User: What chemical problem does this site on a bacterial DUF3310 domain-containing protein pose for a 70-residue minibinder?

Target sequence: MLDAINPNHYKSGDMQCIDSIKASMSEEAYRGYLKGSAQKYLWRYEDKHENQSEDLKKAEWFLKKLIEEVNNAGVS

Starting binder: SMKEEAYKLMQESYKAVKKNPNEELWEEFVAIASVYLIYLDDDEEDIKMMREVVKIMIKLKEKVEALEAQ

Advisor: The largely helical surface mixes greasy, small polar and charged side chains, so a binder must bury hydrophobic surface without stranding polar groups. All structures and effects here are computed, with no binding measured. The starting design has no reliable pose on the target. Each trial mutates the parent, meaning the best binder so far.

User: The first trial is W26→K/D42→E/E52→W, in helix 2, the following loop and helix 3, none with known contacts. What happens to complex formation?

Advisor: It is predicted to be essentially unaffected. The placement remains uncertain, so there are no contacts to interpret, and the parent stays.

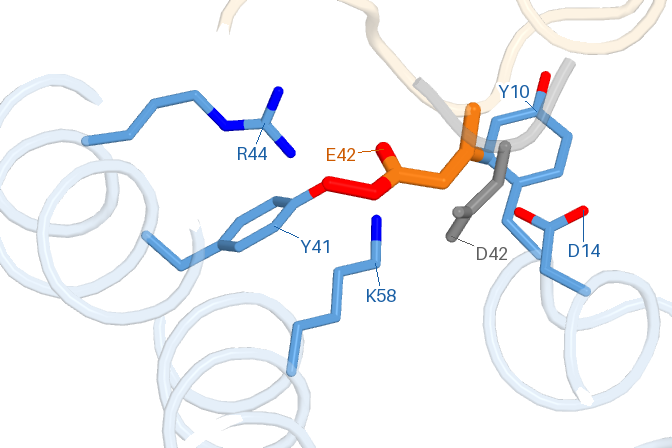
D42→E near target Y41, R44 and K58, with the old side chain gray, the new one orange and target residues blue. Dashes in these pictures mark polar contacts in a single prediction; a bond that most other predictions lack is treated as absent in the text.

User: L37→F/L40→T/M57→F changes helix 2, the loop and helix 3, again without established contacts. Upgrade or downgrade?

Advisor: A predicted downgrade. Neither design docks convincingly, so the cause is unclear. The starting design remains the parent.

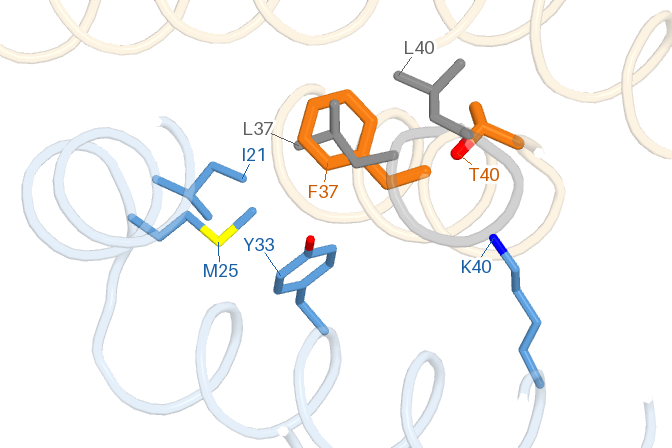
L37→F and L40→T with target I21, M25, Y33 and K40.

User: V30→T/A31→L in helix 2 comes with I58→L in helix 3, all still without known partners. Is the complex more or less stable?

Advisor: More stable in the prediction, and this becomes the parent. A credible pose appears: T30 lies against target M25 and hydrogen-bonds to the backbone of target S26, L31 rests on target E28 and A29, and L58 on target A23 and S24. Threonine keeps valine's shape while adding a hydroxyl, and leucine reaches farther than alanine. Both may help, but the three mutations share the credit.

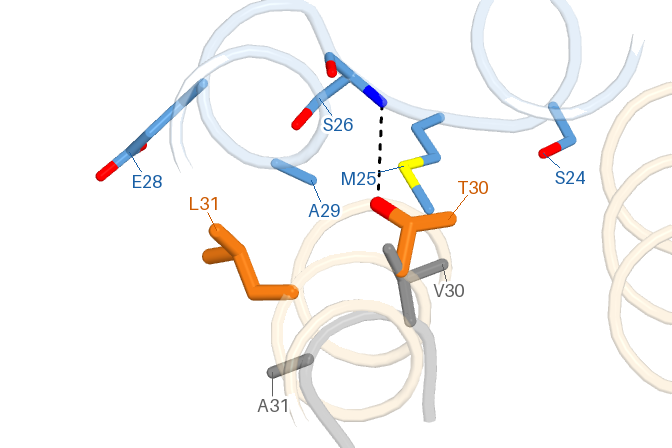
V30→T and A31→L with target S24, M25, S26, E28 and A29.

User: I38, in helix 2, sits against target Y33 and G36, and its backbone hydrogen-bonds to target K40. True or false: with I38→D, the binder no longer binds as well as the parent.

Advisor: True, it is predicted to bind less well, and is dropped. The pose becomes unreliable. Aspartate probably pays to shed water against an aromatic ring and a glycine, which suit a hydrocarbon side chain.

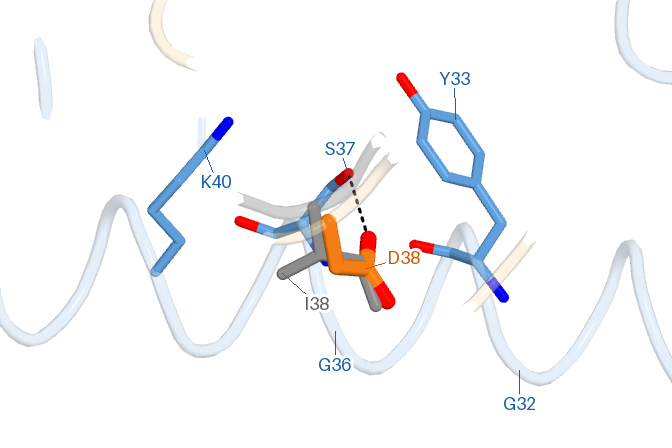
I38→D with target Y33, G36 and K40.

User: Next is D42→N/L58→V. D42 hydrogen-bonds to target Y41 and forms a salt bridge with target K58, while L58 contacts target A23 and S24. Better, worse or tie?

Advisor: Far worse, as modelled, with no dependable pose, so the parent stays. Asparagine lacks the charge for a salt bridge, and valine is shorter and less comfortable in a helix. Either could be responsible.

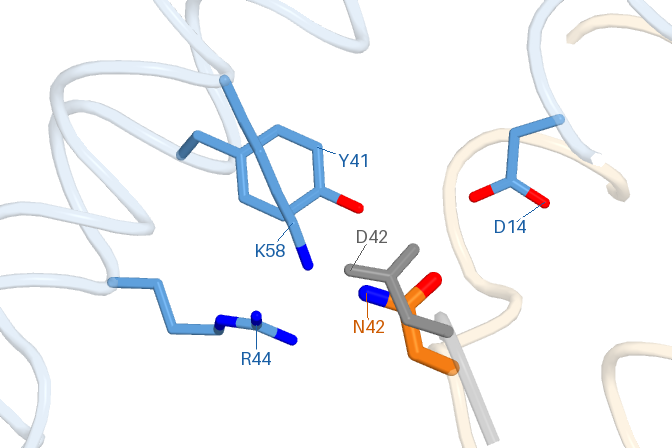
D42→N with target Y41, R44 and K58.

User: M50, in helix 3, only grazes target I21 and Y33. What does M50→L do to complex formation?

Advisor: Complex formation is predicted to be favoured, and L50 is carried forward. It settles against target D14, C17 and I21. This mutation comes alone, so the gain is its own; the branched, less flexible leucine probably fits this patch more snugly.

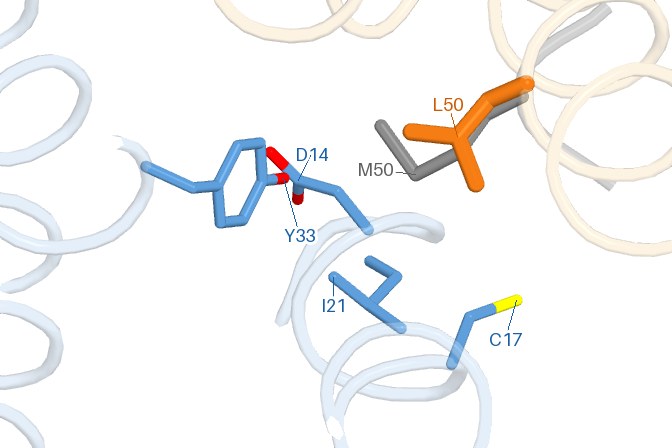
M50→L with target D14, C17, I21 and Y33.

User: In K15→E/N22→T/M57→N, the first two residues have no lasting target contact, while M57 lies on target S24 and M25. Upgrade or downgrade?

Advisor: A large predicted downgrade, leaving the parent in place. N57 touches target S24 and hydrogen-bonds to its backbone, but loses target M25. Binder E27 and T30 also lose their contacts with target S26. The new bond apparently cannot repay the lost packing, though the other mutations may contribute.

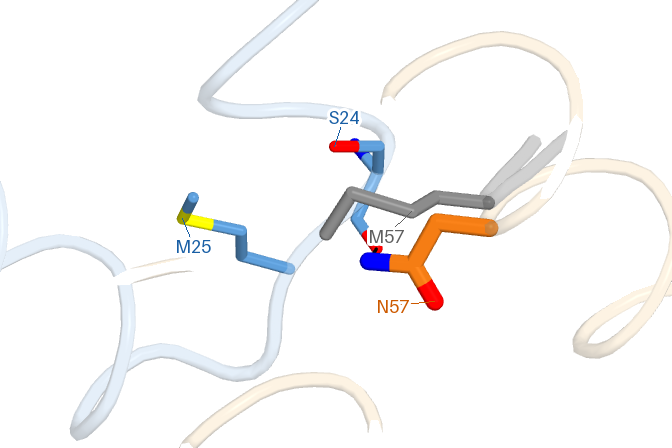
M57→N with target S24 and M25.

User: Consider W26→Y/D42→F/L58→Q. W26 covers target M25 and S26, D42 touches target S12 and pairs with target R44 and K58, and L58 meets target A23 and S24. More or less stable?

Advisor: Much less stable by prediction, and not kept. No trustworthy pose remains. A smaller ring, a lost negative charge and a polar replacement for leucine could each weaken the interface.

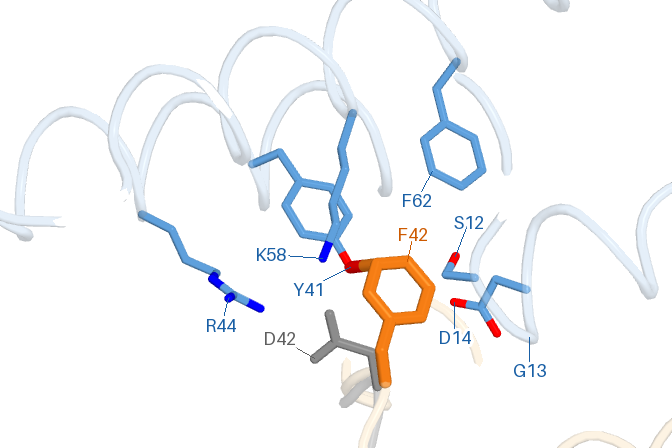
D42→F with target S12, Y41, R44 and K58.

User: T30 contacts target M25 and the S26 backbone, L37 leans on target Y33, and the L40 backbone bonds to target K40. True or false: T30→N/L37→V/L40→W binds less well than the parent.

Advisor: True, predicted binding is far poorer, and the parent stays. The placement turns uncertain. Asparagine lacks threonine's methyl and hydroxyl, valine may fall short of the tyrosine, and tryptophan may crowd the loop; these effects cannot be separated.

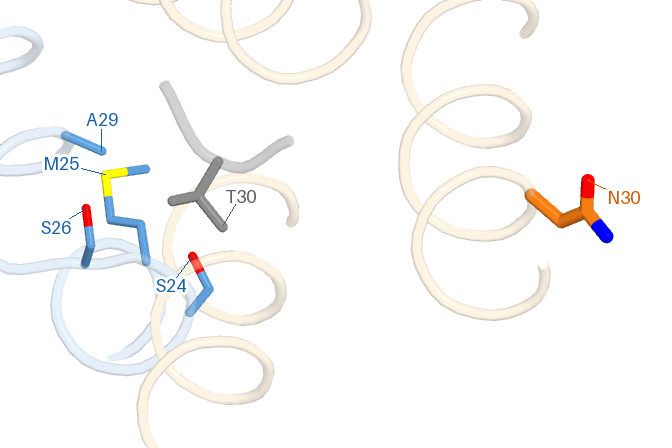
T30→N, superimposed on the parent's pose, with target S24, M25, S26 and A29.

User: E27 touches target S26, L31 rests on target E28 and A29, and L40 has its backbone bond to target K40. Is E27→A/L31→A/L40→N better, worse or a tie?

Advisor: Far worse in the prediction, with no clear docking, so it is discarded. The alanines remove packing surface from helix 2, a plausible cause. Asparagine could still make the backbone bond, but might alter the loop's shape.

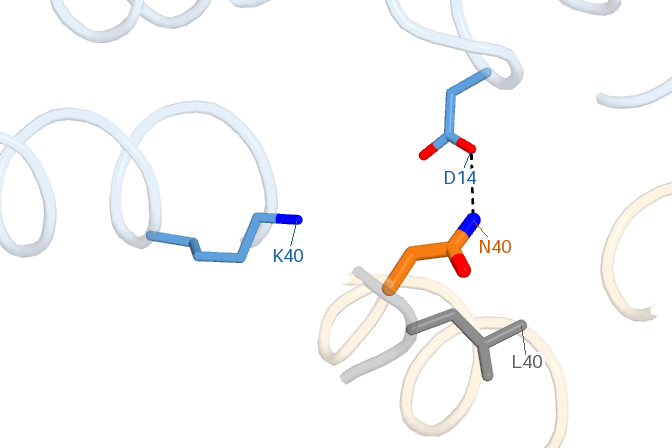
L40→N with target D14 and K40.

User: L31→V/L37→D/L58→F replaces leucines that contact target E28 and A29, target Y33, and target A23 and S24, respectively. What happens to complex formation?

Advisor: It is predicted to be strongly disfavoured, and the parent is unchanged. With no reliable pose, the reasons are guesses: valine shortens the reach, aspartate puts charge against a ring, and phenylalanine may be too bulky.

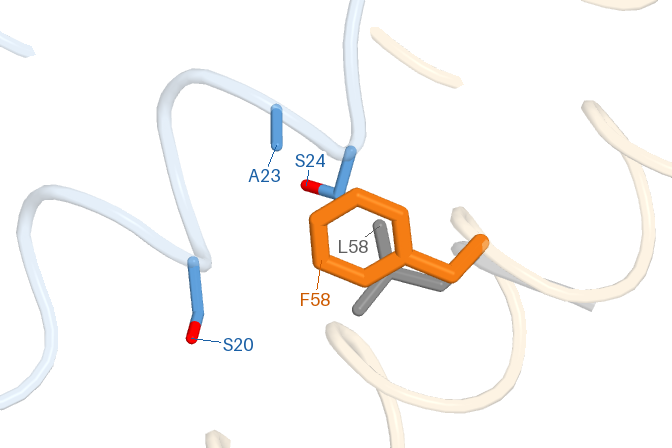
L58→F, superimposed on the parent's pose, with target S20, A23 and S24.

User: In S13→A/S34→A/I47→M, S13 has no persistent target contact, S34 faces target M25 and A29, and I47 touches target G13. Upgrade or downgrade?

Advisor: A predicted upgrade, and the new parent. A34 keeps the same partners, M47 reaches target D14 as well as G13, and A13 stays off the interface. Alanine favours helices and spares position 34 a hydroxyl against greasy neighbours, while methionine adds reach. Any of these may contribute.

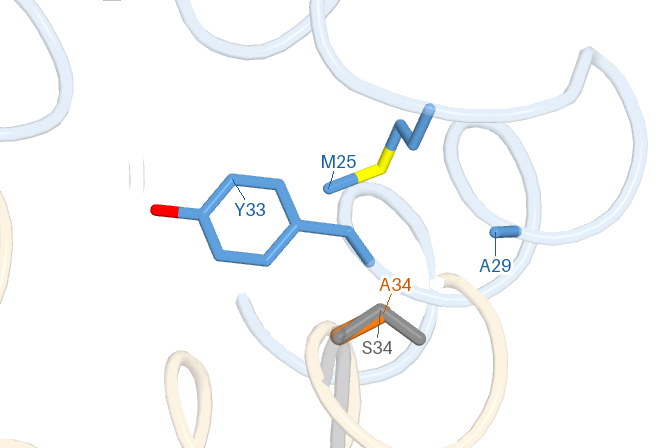
S34→A with target M25, A29 and Y33.

User: Q11 makes no regular target contact, and L37 leans on target Y33. With Q11→M/L37→F, is the complex more or less stable?

Advisor: About equally stable, as computed, so the parent stays. F37 spans target I21, M25 and Y33, while M11 finds no partner and binder R51 loses its contact with target C17. The gains and losses may cancel.

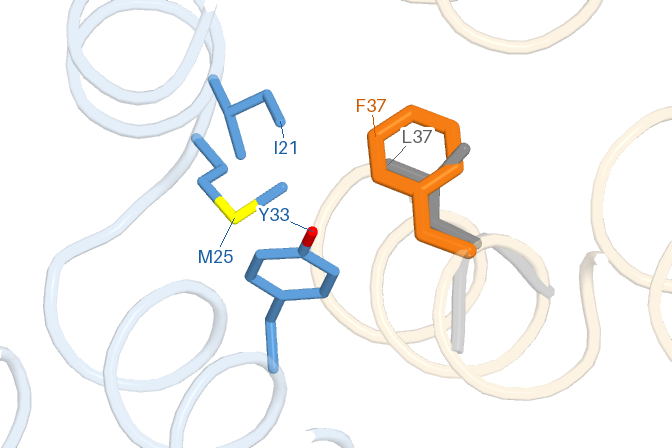
L37→F with target I21, M25 and Y33.

User: L37→F/Y39→L changes the same leucine beside target Y33, plus a helix 2 tyrosine with no sustained target contact. True or false: it binds less well than the parent.

Advisor: False, it is predicted to bind better and becomes the parent. F37 contacts target M25 and Y33, L39 stays off the interface, and binder R51 again loses target C17. The ring plausibly suits methionine and tyrosine, but L37→F has also appeared in a tie and, in the undocked start, a loss. Its effect may depend on the accompanying mutations, and the contacts do not explain the difference.

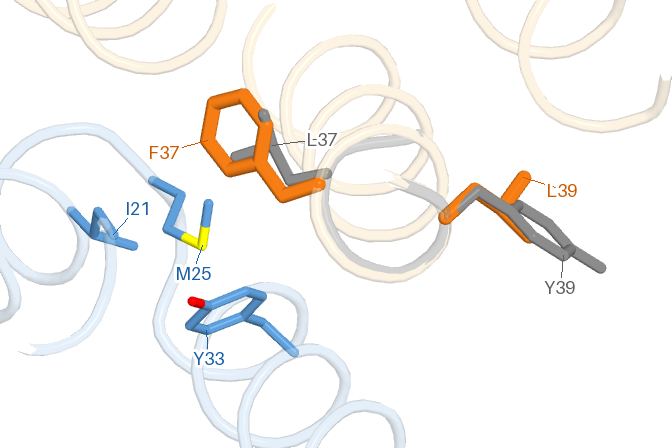
L37→F and Y39→L with target I21, M25 and Y33.

User: In L25→N/E28→R/M57→N, only M57 has steady partners, target S24 and M25. Better, worse or tie?

Advisor: Far worse, as modelled, and not kept. N57 again bonds to the target S24 backbone and loses target M25. The binder shifts, E27 and T30 leave target S26, and D42 loses its salt bridge to target R44. Two similar losses with different companions point toward M57→N, without isolating it.

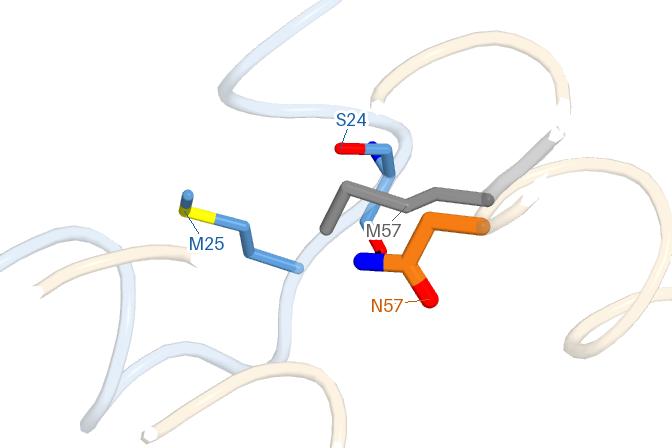
M57→N with target S24 and M25.

User: A16, in helix 1, has no consistent contact with the target. What does A16→V do to complex formation?

Advisor: It is predicted to be strongly disfavoured, with no credible pose, so the parent stays. Target contacts cannot explain this. Valine is bulkier and a poorer helix former, so it may disturb the binder's own fold.

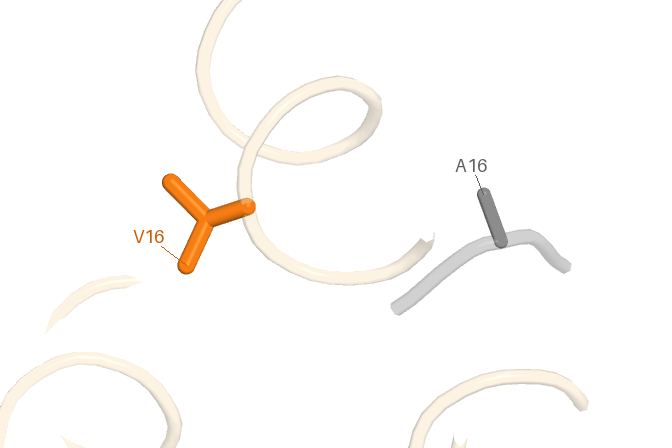
A16→V, superimposed on the parent's pose, with no target residue near enough to draw.

User: E27 touches target S26, A34 sits against target M25, A29 and Y33, and F37 contacts target M25 and Y33. Is E27→D/A34→L/F37→I an upgrade or a downgrade?

Advisor: A large predicted downgrade, also dropped. The docking becomes uncertain. Leucine may overfill the space that alanine occupies, although the shortened acid and the missing ring could matter too.

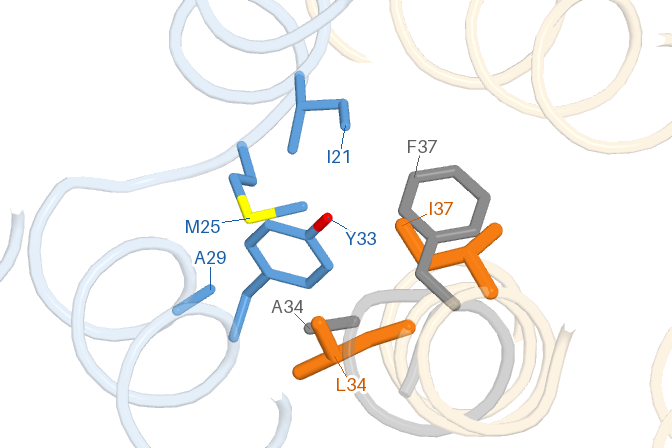
A34→L and F37→I with target I21, M25, A29 and Y33.

User: Which design is best overall, and what does this target want?

Advisor: The best carries S13→A/V30→T/A31→L/S34→A/L37→F/Y39→L/I47→M/M50→L/I58→L. It is predicted to bind far better than the start, with a confidently modelled interface.

Final binder: SMKEEAYKLMQEAYKAVKKNPNEELWEEFTLIAAVYFILLDDDEEDMKMLREVVKIMLKLKEKVEALEAQ

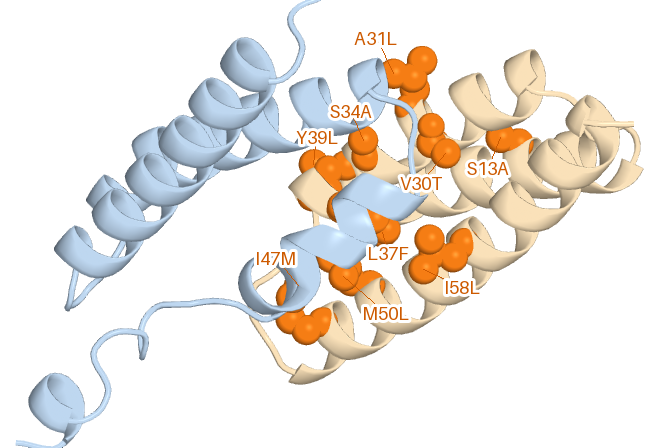
The whole final complex, with the target pale blue, the binder pale orange and side chains that differ from the start as orange spheres.

The predictions favour hydrophobic cover around target M25, A29 and Y33 from binder helix 2: aromatic W26 and F37, aliphatic L31 and I38, and a small A34. T30 adds a hydrogen bond to the backbone of target S26, beside the contact from binder E27.

On helix 3, they favour nonpolar M47, L50, V54, M57 and L58 along the target stretch from G13 to M25, with binder K61 bonding to the target A23 backbone. In the loop, the L40 backbone bonds to target K40, and acidic D42 suits target Y41, R44 and K58, despite nearby target D55.

Avoid aspartate at binder position 38 and valine at 16, each a predicted loss on its own. Less certainly, since the evidence comes from combined mutations, avoid removing the charge at 42, enlarging 34, shrinking 31, or trading hydrophobic packing at 57 for a hydrogen bond.